User: The target is a bacterial arsenate reductase: MSEFQIYHNPRCSKSRATLALLQEHGVEPEVIPYLEQPLSAAALKRLLKKLAVPASALIRRGEPEFKAAGLHAASSEAELLAAMAAHPKLMERPVVARGERAVIGRPPENVLALLD

The starting nanobody, numbered sequentially along its chain, is: QVQLVESGGGLVQAGGSLRLSCAASGFISSSAYFHWYRQAPGKEREWVAAISGRSGSTHYADSVKGRFTISRDNAKNTVYLQMNSLKPEDTAVYYCNVFGFPTRRSSESYWGQGTQVTVSS

Predicted structure:
Amino acid sequence: MSEFQIYHNPRCSKSRATLALLQEHGVEPEVIPYLEQPLSAAALKRLLKKLAVPASALIRRGEPEFKAAGLHAASSEAELLAAMAAHPKLMERPVVARGERAVIGRPPENVLALLD
Amino acid sequence: QVQLVESGGGLVQAGGSLRLSCAASGFISSSAYFHWYRQAPGKEREWVAAISGRSGSTHYADSVKGRFTISRDNAKNTVYLQMNSLKPEDTAVYYCNVFGFPTRRSSESYWGQGTQVTVSS
Repeated sequence: MSEFQIYHNPRCSKSRATLALLQEHGVEPEVIPYLEQPLSAAALKRLLKKLAVPASALIRRGEPEFKAAGLHAASSEAELLAAMAAHPKLMERPVVARGERAVIGRPPENVLALLD
Repeated sequence: QVQLVESGGGLVQAGGSLRLSCAASGFISSSAYFHWYRQAPGKEREWVAAISGRSGSTHYADSVKGRFTISRDNAKNTVYLQMNSLKPEDTAVYYCNVFGFPTRRSSESYWGQGTQVTVSS
């Protein structure tokens, strides 16, 4: 089992570039197709702990699902988590995790911090 | 708060060399990565090189391998980019970036203002 996981959208250029960068450094991560296998709210909470950011930094506010879910600038942490669990397109991508740490690959080279 | 100041840019003939410096002020975690990025007019910002604050491991974009060397002086809290065998296509604004985990519960990204490198044919 790779100690690395990538929450991957193959239609996203940053997600593809991040995966390629990991492979260039000899890492073959476990690919998690989160759009087809959505994370539960509990799994998202664990991922946010690894990222060390609030849910507001992980959620994509520009997607139609954001407005459709009734979300706004004052939405609670719990509301944002539930929305991303129900609508996986709302989760920013890619996310790369290694053990207890994770990064958002925007720019993709942020994942280099996980190689140490 | 961390502040980064790049210097060492300028005009140089093709085949020449320049050394860029990125002086950091403030606290930087030992786990941070230092990066150089560049942006040519009308182009997207391009990653160039990185050095680990912890291990000193270096990484390079294919376009600069063998010509550029990233290094760090921990005593001066400064990162360098030695650029040799410069080509006109290396013309860009060069940016220093620090990314890392100063605590288990935070991540940080800091950018400098950039320094211009112009390589004439």

Every structure and outcome here is computed, and nothing about binding has been measured.

What does the nanobody mutation Y33Q do?

Advisor: Predicted affinity is much lower. In CDR1, Y33 lies against target L112, A113 and D116 and hydrogen-bonds to D116. With glutamine, the complex cannot be placed reliably. A polar amide probably suits the greasy leucine and alanine surface poorly. The starting design remains the incumbent, the best design so far.

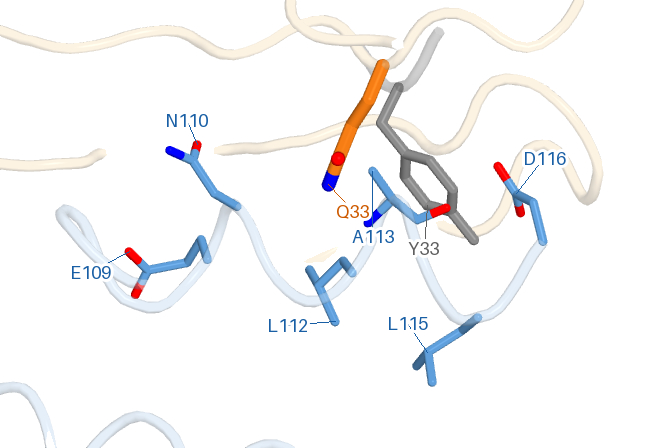
Y33Q is shown near target L112, A113 and D116, with the old side chain gray, the new one orange and target residues blue. In every panel, a dashed line is a polar contact in that particular model; a bond that most other predictions lack is treated as absent in the text.

User: What about F99Y/R104L/S107R in CDR3?

Advisor: This step is expected to hurt badly and is dropped. F99 rests on target V103, N110 and A113, while R104 only grazes target K49 and A52, and S107 skims target L51, A52 and V53. The variant has no dependable binding position. The added hydroxyl at 99 or the bulk at 107 could be responsible, but the mutations cannot be separated.

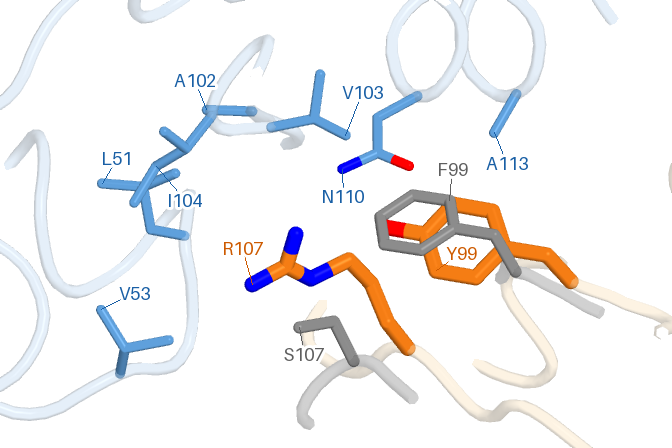
F99Y and S107R are shown with target residues including L51, V53, V103, N110 and A113.

User: How does A50V in CDR2 fare?

Advisor: Predicted affinity is lower, so alanine stays. A50 just brushes target L112, and the valine variant's placement is uncertain. There may be too little room for a branched side chain.

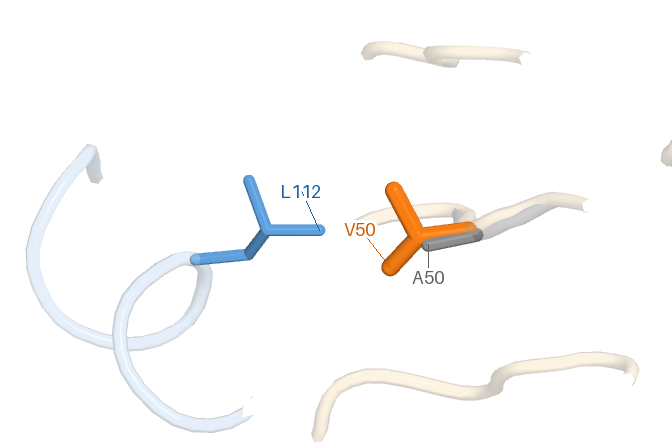
A50V, laid onto the earlier design's pose, is shown beside target L112.

User: And S52Y, also in CDR2?

Advisor: It is expected to hurt a great deal. S52 hydrogen-bonds to target D116, and with tyrosine no convincing complex emerges. A large ring probably cannot fit where the small serine reaches the carboxylate. The incumbent is unchanged.

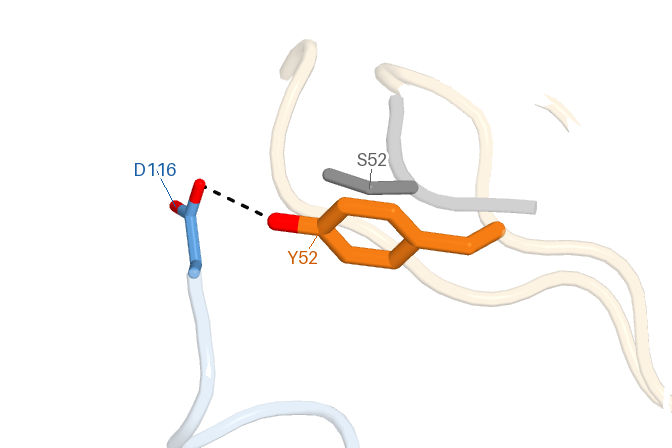
S52Y is shown with target D116.

User: What happens with F101W in CDR3?

Advisor: Predicted affinity is higher, and this becomes the incumbent. F101 lies against target R101 and V103. Tryptophan keeps those contacts and also reaches target A113 and L114, so its broader ring seems to cover more of a largely hydrophobic patch between strand and helix.

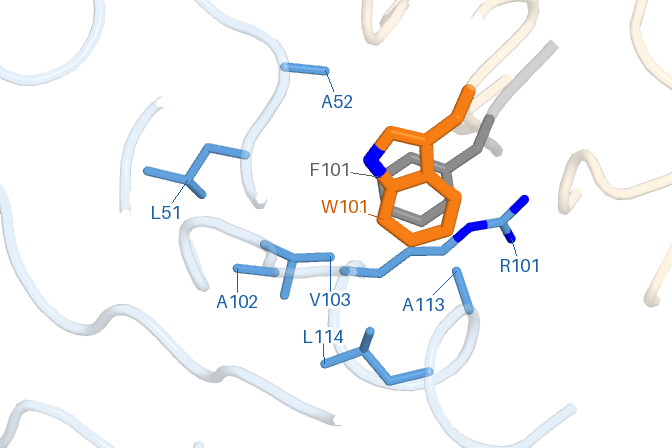
F101W is shown with target residues including R101, V103, A113 and L114.

User: With W101 in place, what does S52M do?

Advisor: Predicted affinity is far lower, and the mutation is set aside. Methionine cannot replace the serine's hydrogen bond to target D116, and the variant has no reliable pose. As with tyrosine, a larger side chain seems to disturb this arrangement of CDR2.

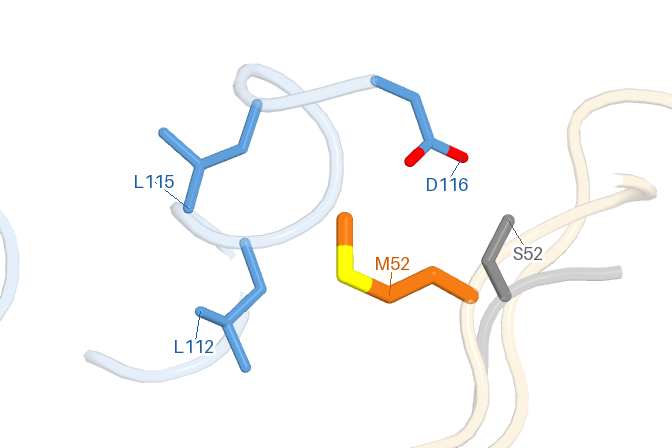
S52M, laid onto the earlier design's pose, is shown with target L112, L115 and D116.

User: What about S57Y in CDR2?

Advisor: It is expected to hurt severely and is not kept. S57 has no consistent contact with the target, yet the tyrosine variant cannot be docked with confidence. The contacts do not explain the loss.

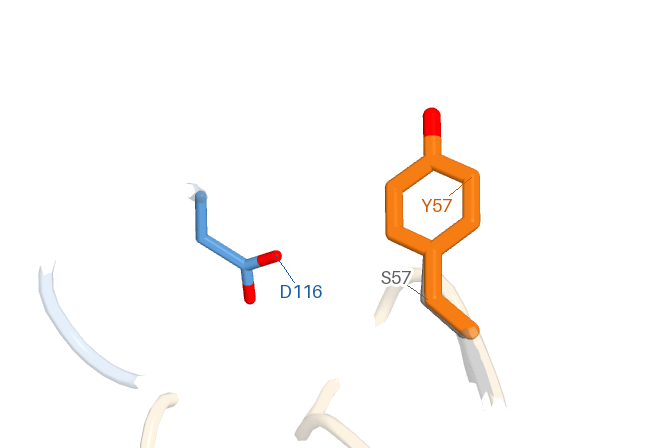
S57Y, laid onto the earlier design's pose, is shown with target D116.

User: How does S55K, in the same loop, compare?

Advisor: Predicted affinity is lower. S55 hydrogen-bonds to target D116, whereas lysine only grazes it. Opposite charges can attract, but here that apparently does not make up for a well-placed hydroxyl. The incumbent keeps S55.

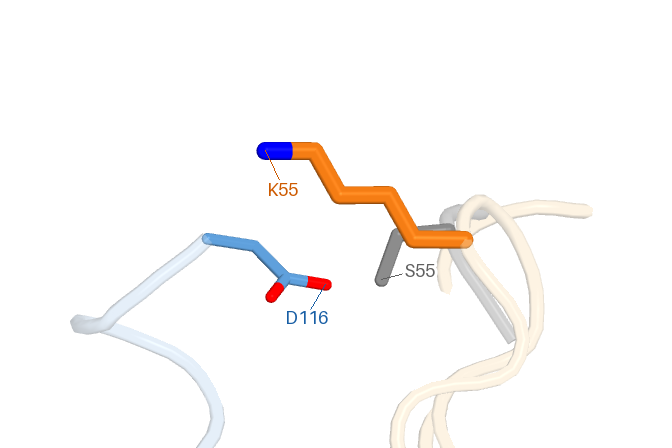
S55K is shown beside target D116.

User: What does R105F do in CDR3?

Advisor: It is expected to help, and joins W101 in the incumbent. Arginine and phenylalanine both make only glancing contact with target A52, so the contacts do not account for the gain. An effect on the loop's shape or charge is possible.

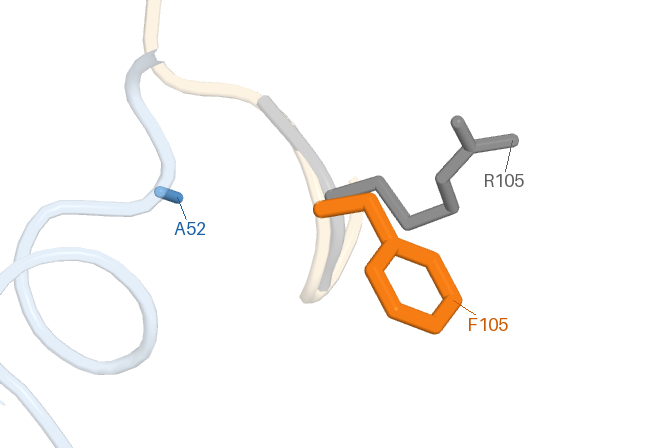
R105F is shown beside target A52.

User: And S57Y on this incumbent?

Advisor: Predicted affinity is again much lower, so S57 stays. The serine still has no stable partner on the target, and the tyrosine variant again lacks a trustworthy pose. The change in CDR3 has not made the ring acceptable, for reasons the contacts leave open.

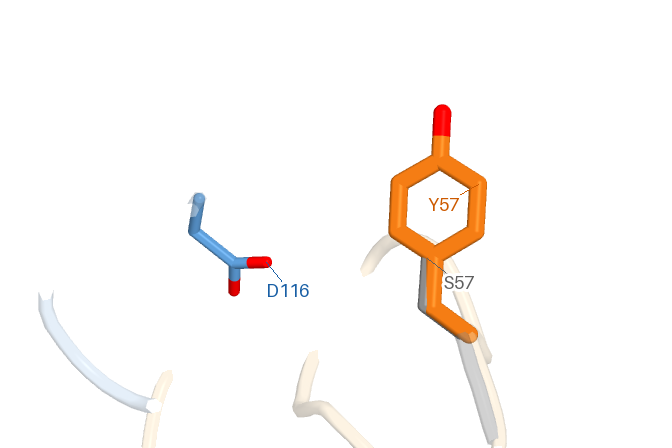
S57Y is shown with target D116, with the variant laid onto the earlier design's pose.

User: What about H59V in CDR2?

Advisor: This one is expected to hurt and is discarded. H59 hydrogen-bonds to target H25 and leans on target L112, while valine merely brushes H25. It is shorter and has no polar group, which probably costs both interactions.

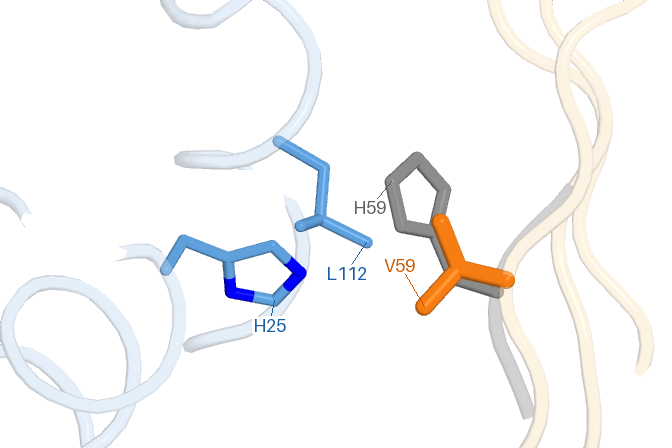
H59V is shown with target H25 and L112.

User: What comes of Y33R/F105S/S106I?

Advisor: Predicted affinity is far lower, and the incumbent stands. The step removes Y33, which covers target L112 and A113 and bonds to D116, and alters two CDR3 residues that lightly touch target A52. No reliable complex results. Arginine may suit the hydrophobic surface as poorly as glutamine, but losing the helpful F105 or adding I106 could also matter.

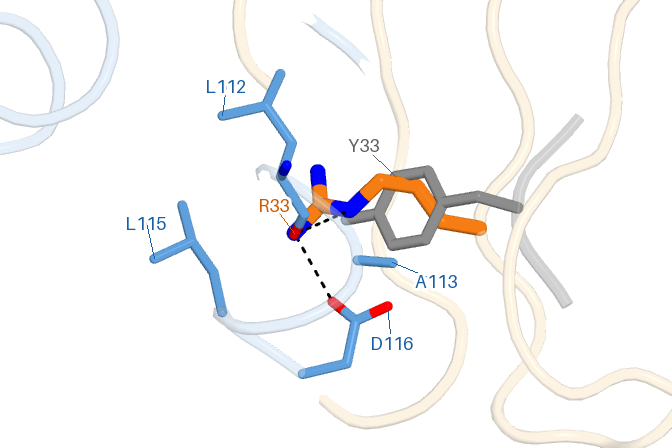
Y33R is shown with target L112, A113, L115 and D116.

User: How does S52Y fare now that W101 and F105 are present?

Advisor: It is still expected to hurt greatly and is left out. The hydrogen bond from S52 to target D116 again gives way to an uncertain pose, suggesting that the CDR3 mutations have made no room for a ring here.

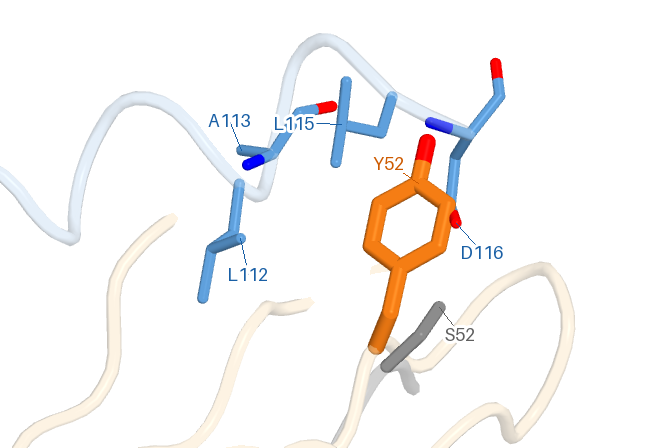
S52Y, laid onto the earlier design's pose, is shown with target L112, A113, L115 and D116.

User: What does Y33V do?

Advisor: Predicted affinity is higher, making this the new incumbent. Valine keeps the contacts with target L112 and A113 but gives up the tyrosine's contact and hydrogen bond with D116. Elsewhere, nanobody H35 gains a hydrogen bond to target N110, framework W47 meets target P107, and A50 meets target E109. Meanwhile S52 and S55 lose their bonds to target D116, and H59 loses its bond to target H25.

The smaller residue seems to let the nanobody settle differently against the helix. Set beside glutamine, valine suggests that hydrophobic contact matters more at 33 than a hydrogen bond.

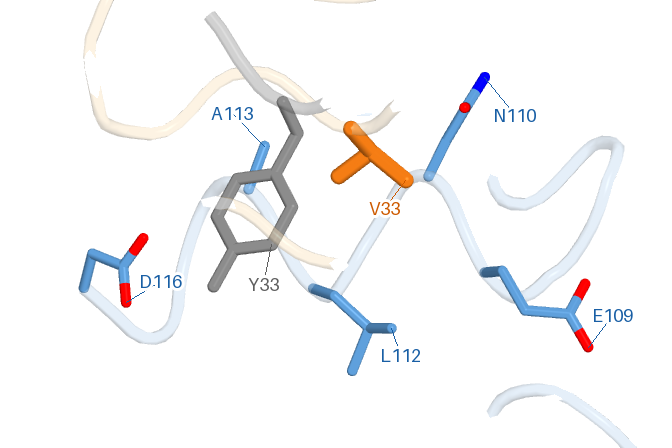
Y33V is shown with target E109, N110, L112, A113 and D116.

User: What about R54S/S57Y/T103N?

Advisor: Together they are expected to help, and all are carried forward. In CDR2, S54 keeps the backbone hydrogen bond that R54 makes to target D116 and adds one from its side chain. S57 only skims target H25 and L112, whereas Y57 rests against target H25 and L115. In CDR3, neither T103 nor N103 has a lasting target contact. Nanobody S55 also bonds to D116 through both backbone and side chain, and H59 trades target L112 for L21.

S57Y alone is unfavorable in the earlier designs, so V33 or S54 may have made room for it. No single mutation can be given the credit.

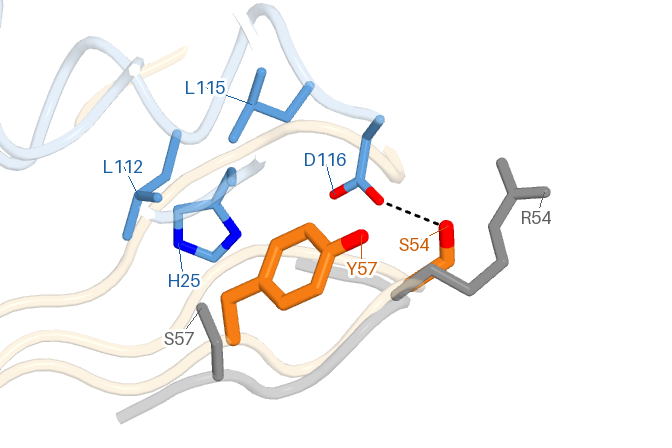
R54S and S57Y are shown with target H25, L112, L115 and D116.

User: What does S30K do in CDR1?

Advisor: Predicted affinity is about the same, so the incumbent keeps S30. Both serine and lysine only graze target D116, and the added charge apparently finds no firm partner.

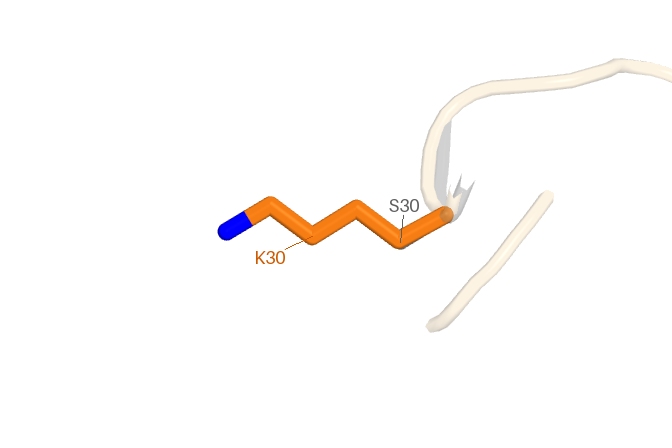
S30K is shown, with no target residue close enough to be drawn.

User: And its neighbor, S31M?

Advisor: It is expected to make little difference and is not adopted. S31 lightly touches target R101, A113 and D116, while methionine holds no regular contact. Nanobody W101 also loses touch with target L114. These contacts seem to count for little in this design.

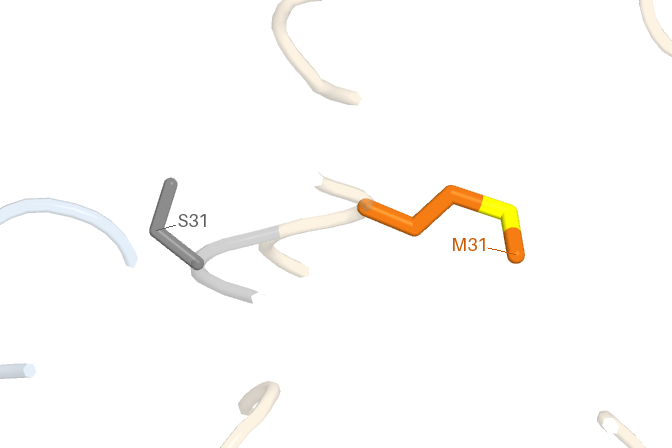
S31M is shown with the old binder laid onto the new pose and no target residue close enough to be drawn.

User: What about F99Y by itself?

Advisor: Predicted affinity is much lower, and F99 stays. Phenylalanine sits against target V103, N110 and A113, and tyrosine loses A113. Further along CDR3, S107 loses its hydrogen bonds to the backbone of target L51 and A52. The hydroxyl probably fits poorly in this mostly nonpolar site and displaces the loop. It may also have contributed to the loss with F99Y/R104L/S107R.

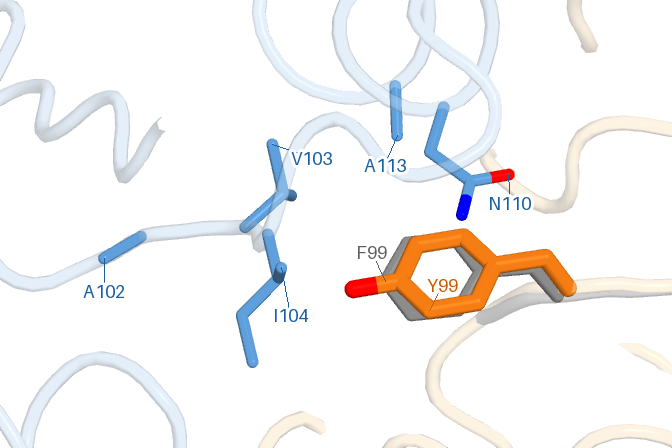
F99Y is shown with target A102, V103, I104, N110 and A113.

User: What happens with S52M/G53A/S55K in CDR2?

Advisor: The combination is expected to help and becomes the incumbent. S52 now rests on target L112, and methionine keeps that contact while extending to D116. A53 loses the backbone hydrogen bond that G53 makes to D116, and K55 lies against D116 without the serine's hydrogen bonds. In CDR1, S30 gains a hydrogen bond to that same aspartate.

S52M and S55K are each unfavorable alone in earlier designs. Here S52 has no bond to D116 left to lose, and S54 can supply one, which may make the changes easier to accommodate. Their separate effects, and that of G53A, remain unknown.

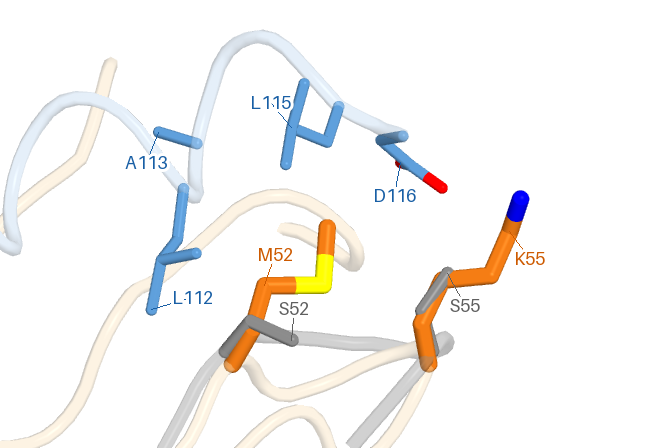
S52M and S55K are shown with target L112, A113, L115 and D116.

User: Which design is best overall?

Advisor: The incumbent from that step, which carries Y33V/S52M/G53A/R54S/S55K/S57Y/F101W/T103N/R105F. Its predicted affinity is far higher than the starting design's, and its interface is modelled with confidence.

Its sequence is: QVQLVESGGGLVQAGGSLRLSCAASGFISSSAVFHWYRQAPGKEREWVAAIMASKGYTHYADSVKGRFTISRDNAKNTVYLQMNSLKPEDTAVYYCNVFGWPNRFSSESYWGQGTQVTVSS

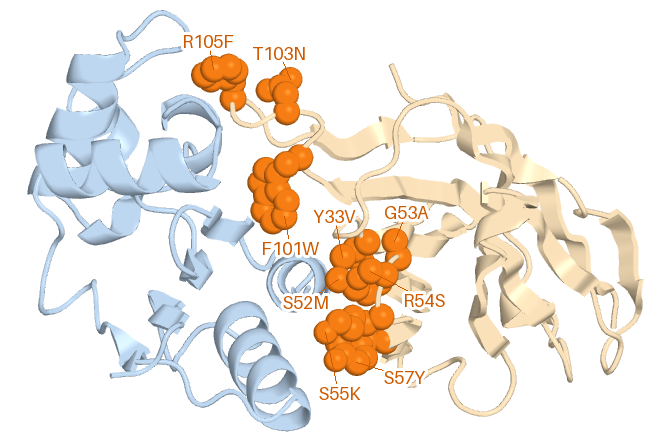
The whole final complex is shown with the target pale blue, the binder pale orange and the side chains that differ from the start as orange spheres.

User: What does this target want from a binder?

Advisor: The predictions favor hydrophobic cover for the target's C-terminal helix and the nearby strand. Nanobody position 33 does best with a compact, nonpolar valine against target L112 and A113. Position 99 favors phenylalanine against target V103, N110 and A113, and 101 favors a broad tryptophan reaching from target R101 and V103 to A113 and L114. In the final arrangement, M52 and Y57 add cover over target L112, with Y57 also meeting H25 and L115. F105 is favored too, though its contacts do not show why.

Polar partners surround this core. Target D116 takes hydrogen bonds from nanobody S30, S54 and the backbone of S31, with K55 alongside. The histidines at 35 and 59 bond to target N110 and E109 respectively, while W47 and A50 lie against E109. S107 holds the backbone of target L51 and A52.

The predictions argue against glutamine at 33, a hydroxyl on the ring at 99, tyrosine at 52, and valine at 50 or 59, at least in the designs where each appears. M52, K55 and Y57 depend on context: each is expected to hurt alone in the designs with Y33, and is favored only as part of a combination once V33 is in place.